The starting design was a nanobody with no well-defined modelled position on its target, the acetone carboxylase gamma subunit from Streptosporangiaceae. All structures and binding outcomes described here were computed, not measured.

Target sequence: MSPVPKLVCLCGYIHDLSPIPDKGYVIFPDAAPEIILWPTKKQVDTDERTKAIVTKTGLLYECPDCGRLMWQKQGETEFRIYRPE

Starting nanobody: QVQLVESGGGLVQAGGTLKLSCAASGSLSGFTLLAWYRQAPGKQRELVASIFSDGITSYADSVKGRFTISKDNAENTLYLRMNSLKPEDTAVYYCKAENLFRRYGSEYWGQGTQVTVSS

In silico complex, binder last:
């Protein structure tokens, strides 16, 4: 089992990523392929759909303590941090 | 963490039927993909059947029309009904639960159940 990384906000809050589901959000562009959301086939190639999900989605976490957003964009491994104004 | 335990394997005559179960220690509804794999001696583990969280299924060509994957979210159990079994279906069968939205800690495997089909 691969280790689950900690996601630490700049304010010190630690997001728990181990639950399934956790408290984050799955994020993808509005133009995301229909194969992810509304596949038109009764049978879909598992590998094709799996690849689309893995490559076209990202994750977003909102810090409950400070309101910062941490966004792992599609295709990236790092989280970008955005602060409220 | 979710633990998966397969059951329902055993020895069966060719042409027979078995139903495998995969009981989860937690909710299966949080996983985007559930699947059955098998591994025969000396062979690589291969995908047998899969079911996405929205109910869309896929089967290996070698089992189409004979095997049916299903899940019961209330019982947190994944099933594989295997009809018209052949000696070539002899293998250890594993269940897998996967959350495809995660980069790490995204998949869980059972320990396997042996299916042996005699001619």
């Amino acid at each position: 089992m691969s280790p689950v990384p900690k996601l630490v906000c700049l304010c010190g809050y630690i997001h728990d990523l181990s639950p399934i589901p956790d408290k984050g959000y799955v994020i993808f562009p509005d133009a995301a392929p229909e194969i992810i959301l509304w596949p038109t086939k009764k049978q879909v190639d598992t590998d094709e759909r799996t690849k689309a999900i893995v490559t076209k989605t990202g994750l977003l976490y909102e810090c409950p303590d400070c309101g910062r957003l941490m966004w792992q964009k599609q295709g990236e491994t790092e989280f970008r941090i955005y602060r409220p104004e | 963490q979710v633990q998966l335990v397969e059951s329902g394997g055993g020895l069966v005559q060719a042409g027979g039927t078995l139903k495998l179960s995969c009981a989860a220690s937690g909710s299966l509804s949080g996983f985007t993909l559930l699947a059955w794999y098998r591994q025969a001696p000396g062979k690589q583990r291969e995908l047998v059947a899969s079911i996405f969280s929205d109910g869309i299924t896929s089967y290996a060509d070698s089992v189409k029309g004979r095997f049916t994957i299903s899940k019961d979210n209330a019982e947190n159990t994944l099933y594989l009904r295997m009809n018209s079994l052949k000696p070539e279906d002899t293998a250890v069968y594993y269940c897998k639960a996967e959350n495809l939205f995660r980069r790490y800690g995204s998949e869980y495997w059972g320990q396997g159940t042996q299916v042996t089909v005699s001619s």

Residues are numbered sequentially along each chain, not by an antibody convention, and every substitution belongs to the binder.

The first design carried F52->Y in CDR2, the second binding loop, and the predicted effect was negative. Tyrosine added only a hydroxyl to the ring. Neither version docked reliably, so contacts could not explain the difference.

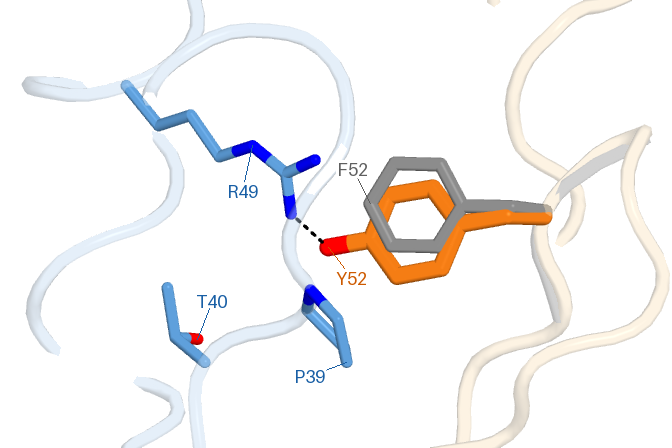
F52->Y near target P39, T40 and R49, with the old binder laid onto the new pose; in close-ups, old side chains are gray, new ones orange and target residues blue. Only one of the repeated predictions is pictured each time, with dashes for its possible hydrogen bonds; the text goes by what most predictions agree on, which may be fewer bonds.

Applied to the starting design, F52->E was also predicted to diminish binding. A negative charge replaced the aromatic ring, and the nanobody's position remained uncertain.

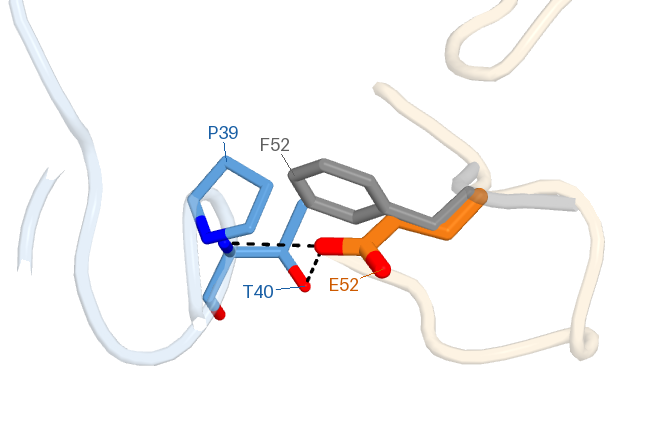
F52->E near target P39 and T40, with the old binder laid onto the new pose.

Pairing F52->L with R102->Q in CDR3 had a negative predicted effect. The pair removed a ring and a positive charge, but yielded no trustworthy interface to interpret.

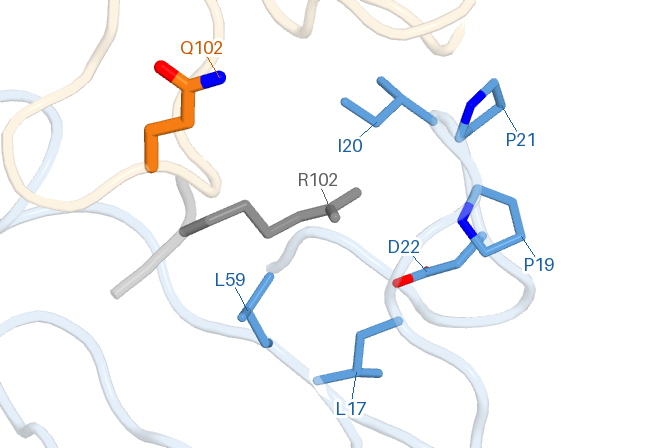
R102->Q beside target L17, P19, I20, P21, D22 and L59.

The next design combined S50->R, F52->H and R103->G, and was predicted to diminish binding. CDR2 gained an arginine and a more polar ring while CDR3 lost an arginine, again without a settled placement. The starting design remained the best design so far.

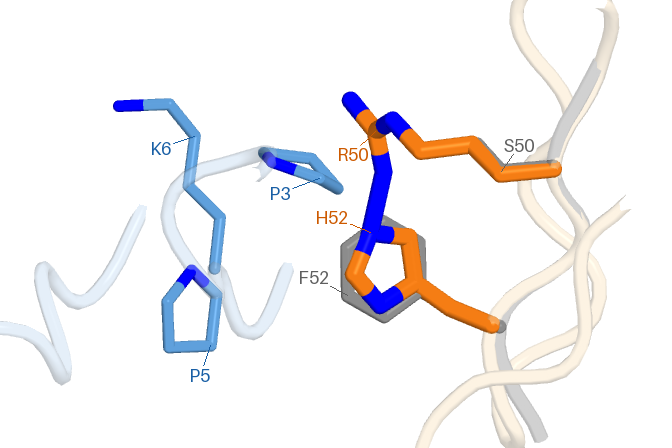
F52->H and S50->R near target P3, P5 and K6, with the old binder laid onto the new pose.

The single substitution Y104->W in CDR3 was predicted to boost binding. The nanobody now took up a defined position, with W104 nestled against target S2, V4, P5, L17, L59 and F79. This patch was mostly nonpolar, and tryptophan's broad double ring probably covered it better than tyrosine could. The substitution was carried forward.

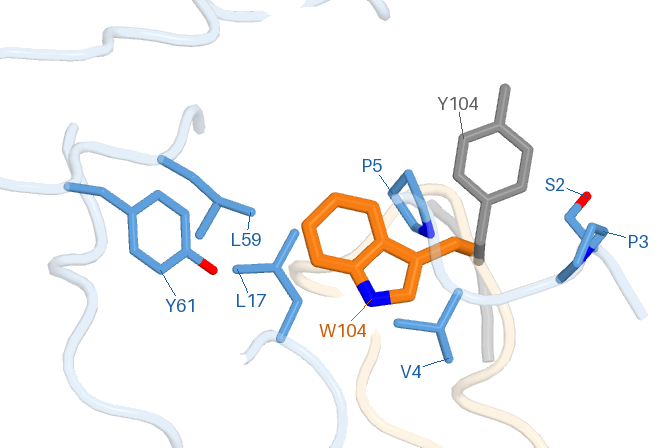
Y104->W among target S2, P3, V4, P5, L17, L59 and Y61.

On that background, I56->L with W104->G had a negative predicted effect. Binder I56 had rested against target P39, K42, Q43 and V44, while W104 had covered the nonpolar patch. Leucine changed the branching at the first site, glycine removed the side chain at the second, and the docking became uncertain.

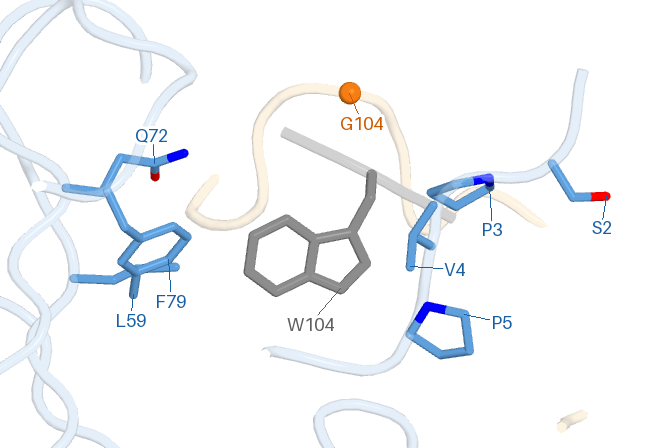
W104->G with target S2, P3, V4, P5, L59, Q72 and F79.

W104->R alone was predicted to diminish binding, and it left no reliable placement. Although arginine is also large, its flexible, charged side chain was presumably a poor partner for target V4, L17 and L59.

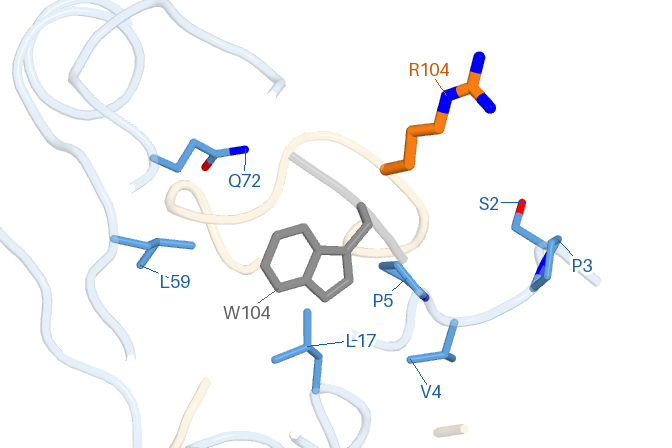
W104->R facing target S2, P3, V4, P5, L17, L59 and Q72.

For W104->G by itself, the predicted effect was negative. Removing the ring was enough to unsettle the complex even with binder I56 intact, which supported the reading of W104 as a hydrophobic anchor.

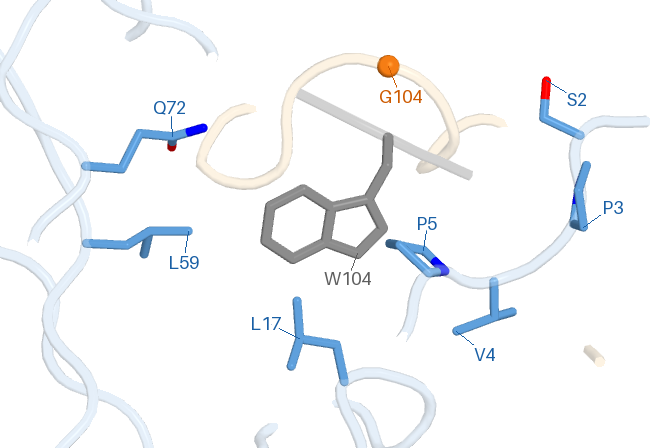
W104->G facing target S2, P3, V4, P5, L17, L59 and Q72.

Together, S50->M and R102->G were predicted to diminish binding sharply. Binder S50 had formed a hydrogen bond with target T46, and binder R102 a salt bridge with target D22. Methionine lacks serine's hydroxyl and glycine has no charge, so either substitution could have contributed to the loss of a defined position.

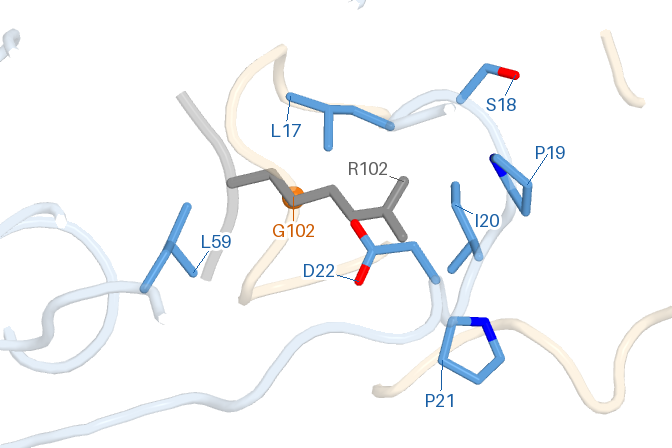
R102->G beside target L17 through D22 and L59.

With F52->I, the predicted effect was strongly negative. In the best design so far, the phenyl ring lay against target T46, R49 and I53; with isoleucine, the nanobody could no longer be placed reliably. A flat ring probably suited this helical surface better than a shorter, branched side chain.

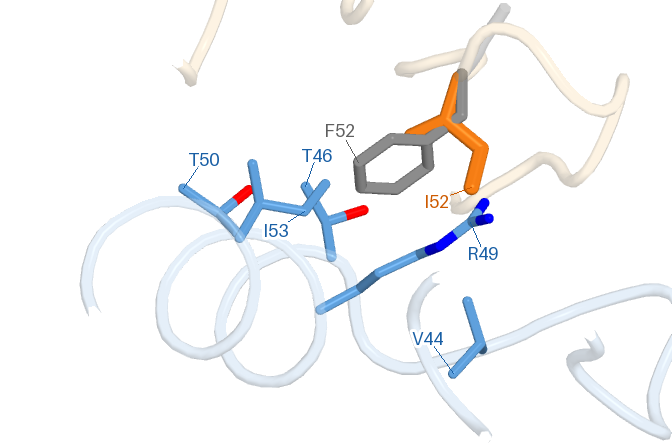
F52->I laid onto the earlier pose, with target V44, T46, R49, T50 and I53.

F52->L was likewise predicted to diminish binding greatly, and the docking again became doubtful. Leucine branches farther from the backbone than isoleucine, yet it too failed to replace the ring against target T46, R49 and I53. Hydrophobicity alone seemed insufficient here.

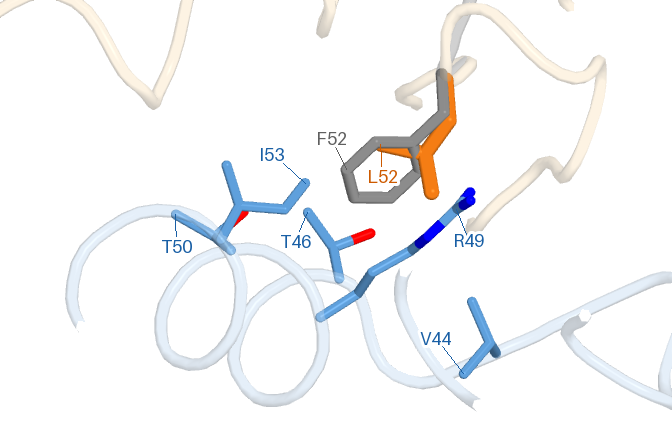
F52->L laid onto the earlier pose, with target V44, T46, R49, T50 and I53.

A design with L33->Q in CDR1, I56->M and G105->T had a strongly negative predicted effect. Binder L33 had touched target T46, binder I56 had lain along target P39 and K42 through V44, and binder G105 had shared a backbone hydrogen bond with target S2. No dependable interface remained, and with all three loops altered, the cause could not be isolated.

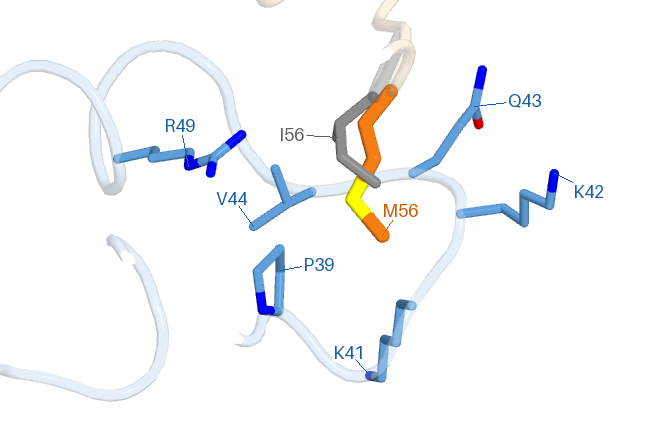
I56->M laid onto the earlier pose, with target P39, K41 through V44, and R49.

Combining F31->Y with R103->T was predicted to boost binding. Either ring at binder position 31 leaned on target I20. Binder R103 had hydrogen-bonded to the backbone of target V54 and T57, whereas the shorter T103 bonded to target Q72. Elsewhere, binder S50 gained packing against target T46, and binder W104 lost its contact with target F79. A compact polar residue may have fitted position 103 better, but neither substitution was tested alone. Both were kept alongside W104.

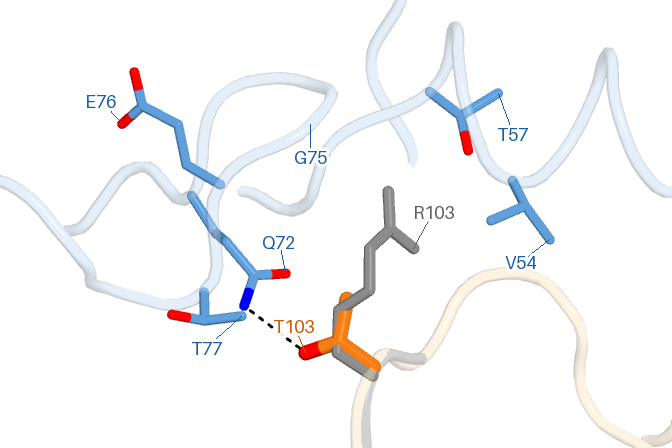
R103->T near target V54, T57, Q72, G75, E76 and T77.

Next came S58->G, whose predicted effect was positive. The serine had hydrogen-bonded to the backbone of target V44, and had both bonded to and packed against target T46. Glycine only grazed these residues, and the backbone bond between binder G105 and target S2 also disappeared. The contacts therefore did not explain the gain. G58 joined the best design so far.

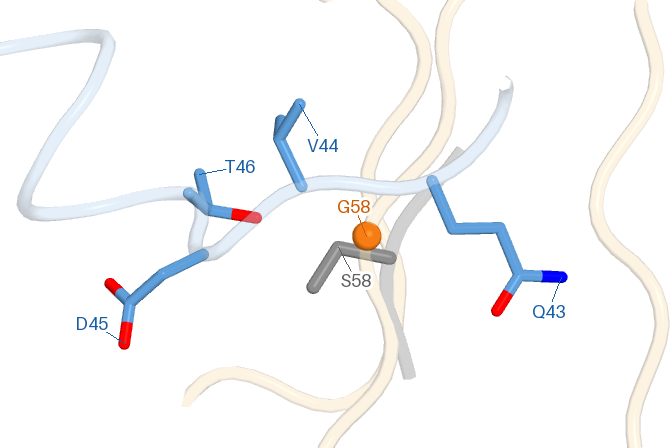
S58->G beside target Q43, V44, D45 and T46.

The combination of G30->F, Y31->F and W104->Y was predicted to diminish binding markedly. Binder F30 pressed against target I20 and P21, which glycine had only brushed, and binder F31 kept the contact with I20. Binder Y104, however, packed only against target P5, where tryptophan had also reached V4, L17 and L59. Given the earlier result for Y104->W alone, that reduced coverage was the likeliest cause.

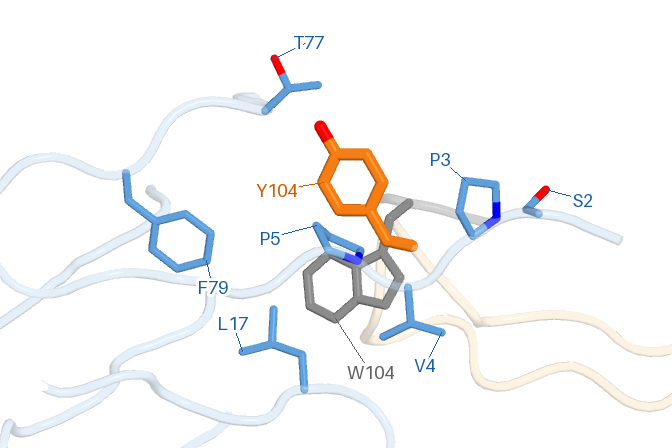
W104->Y among target S2, P3, V4, P5, L17, T77 and F79.

When G30->F was combined with N99->D and G105->N, the predicted effect was positive. All three positions had previously made only glancing contact. Now binder F30 met target P21, binder D99 packed against target I20, and binder N105 touched target M1 while forming a backbone hydrogen bond with S2. Binder W104 also regained target S2, although binder I56 and R102 lost packing against target K42 and I20, respectively. Closer contact at these loosely engaged positions plausibly outweighed the losses, but no single substitution could be credited.

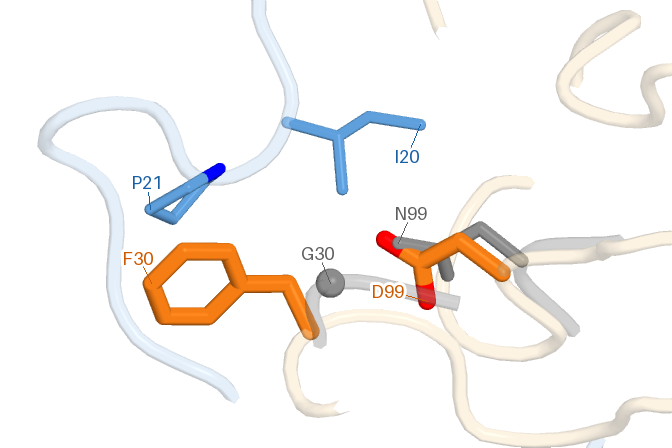
G30->F and N99->D beside target I20 and P21.

This design was the best overall and was predicted to bind far better than the start, with a confidently modelled interface. It carried G30->F, F31->Y, S58->G, N99->D, R103->T, Y104->W and G105->N.

Final nanobody: QVQLVESGGGLVQAGGTLKLSCAASGSLSFYTLLAWYRQAPGKQRELVASIFSDGITGYADSVKGRFTISKDNAENTLYLRMNSLKPEDTAVYYCKAEDLFRTWNSEYWGQGTQVTVSS

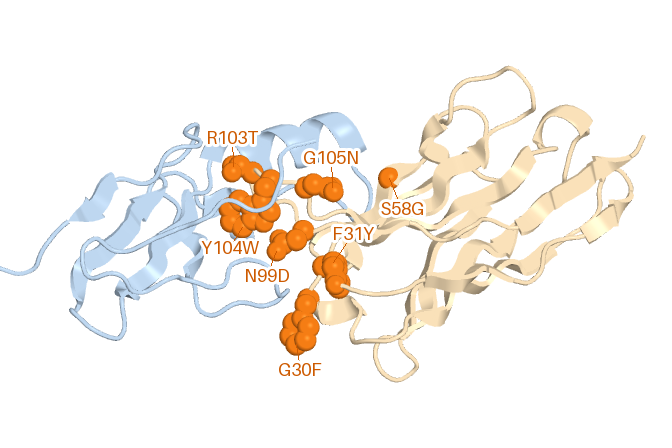
The final complex, with the target pale blue, the binder pale orange and side chains that differ from the start as orange spheres.

For this target, the predictions most clearly favored two aromatic anchors on the binder: tryptophan at 104 against target V4, P5, L17 and L59, and phenylalanine at 52 against target V44, T46, R49 and I53. They also preferred glycine to serine at 58. F30, Y31, D99, T103 and N105 were favored only as parts of combinations.

The final model suggested further features to preserve, though none was tested singly. Nonpolar binder L100 and F101 gathered around target I53, and binder I56 lay against target W38, Q43 and V44. Binder S50 offered a small hydroxyl side chain to target T46, while binder R102 and D54 paired with the opposite charges of target D22 and R49. The predictions argued against glycine, arginine or tyrosine at 104, and against trading the ring at 52 for leucine or isoleucine, however conservative those exchanges might appear.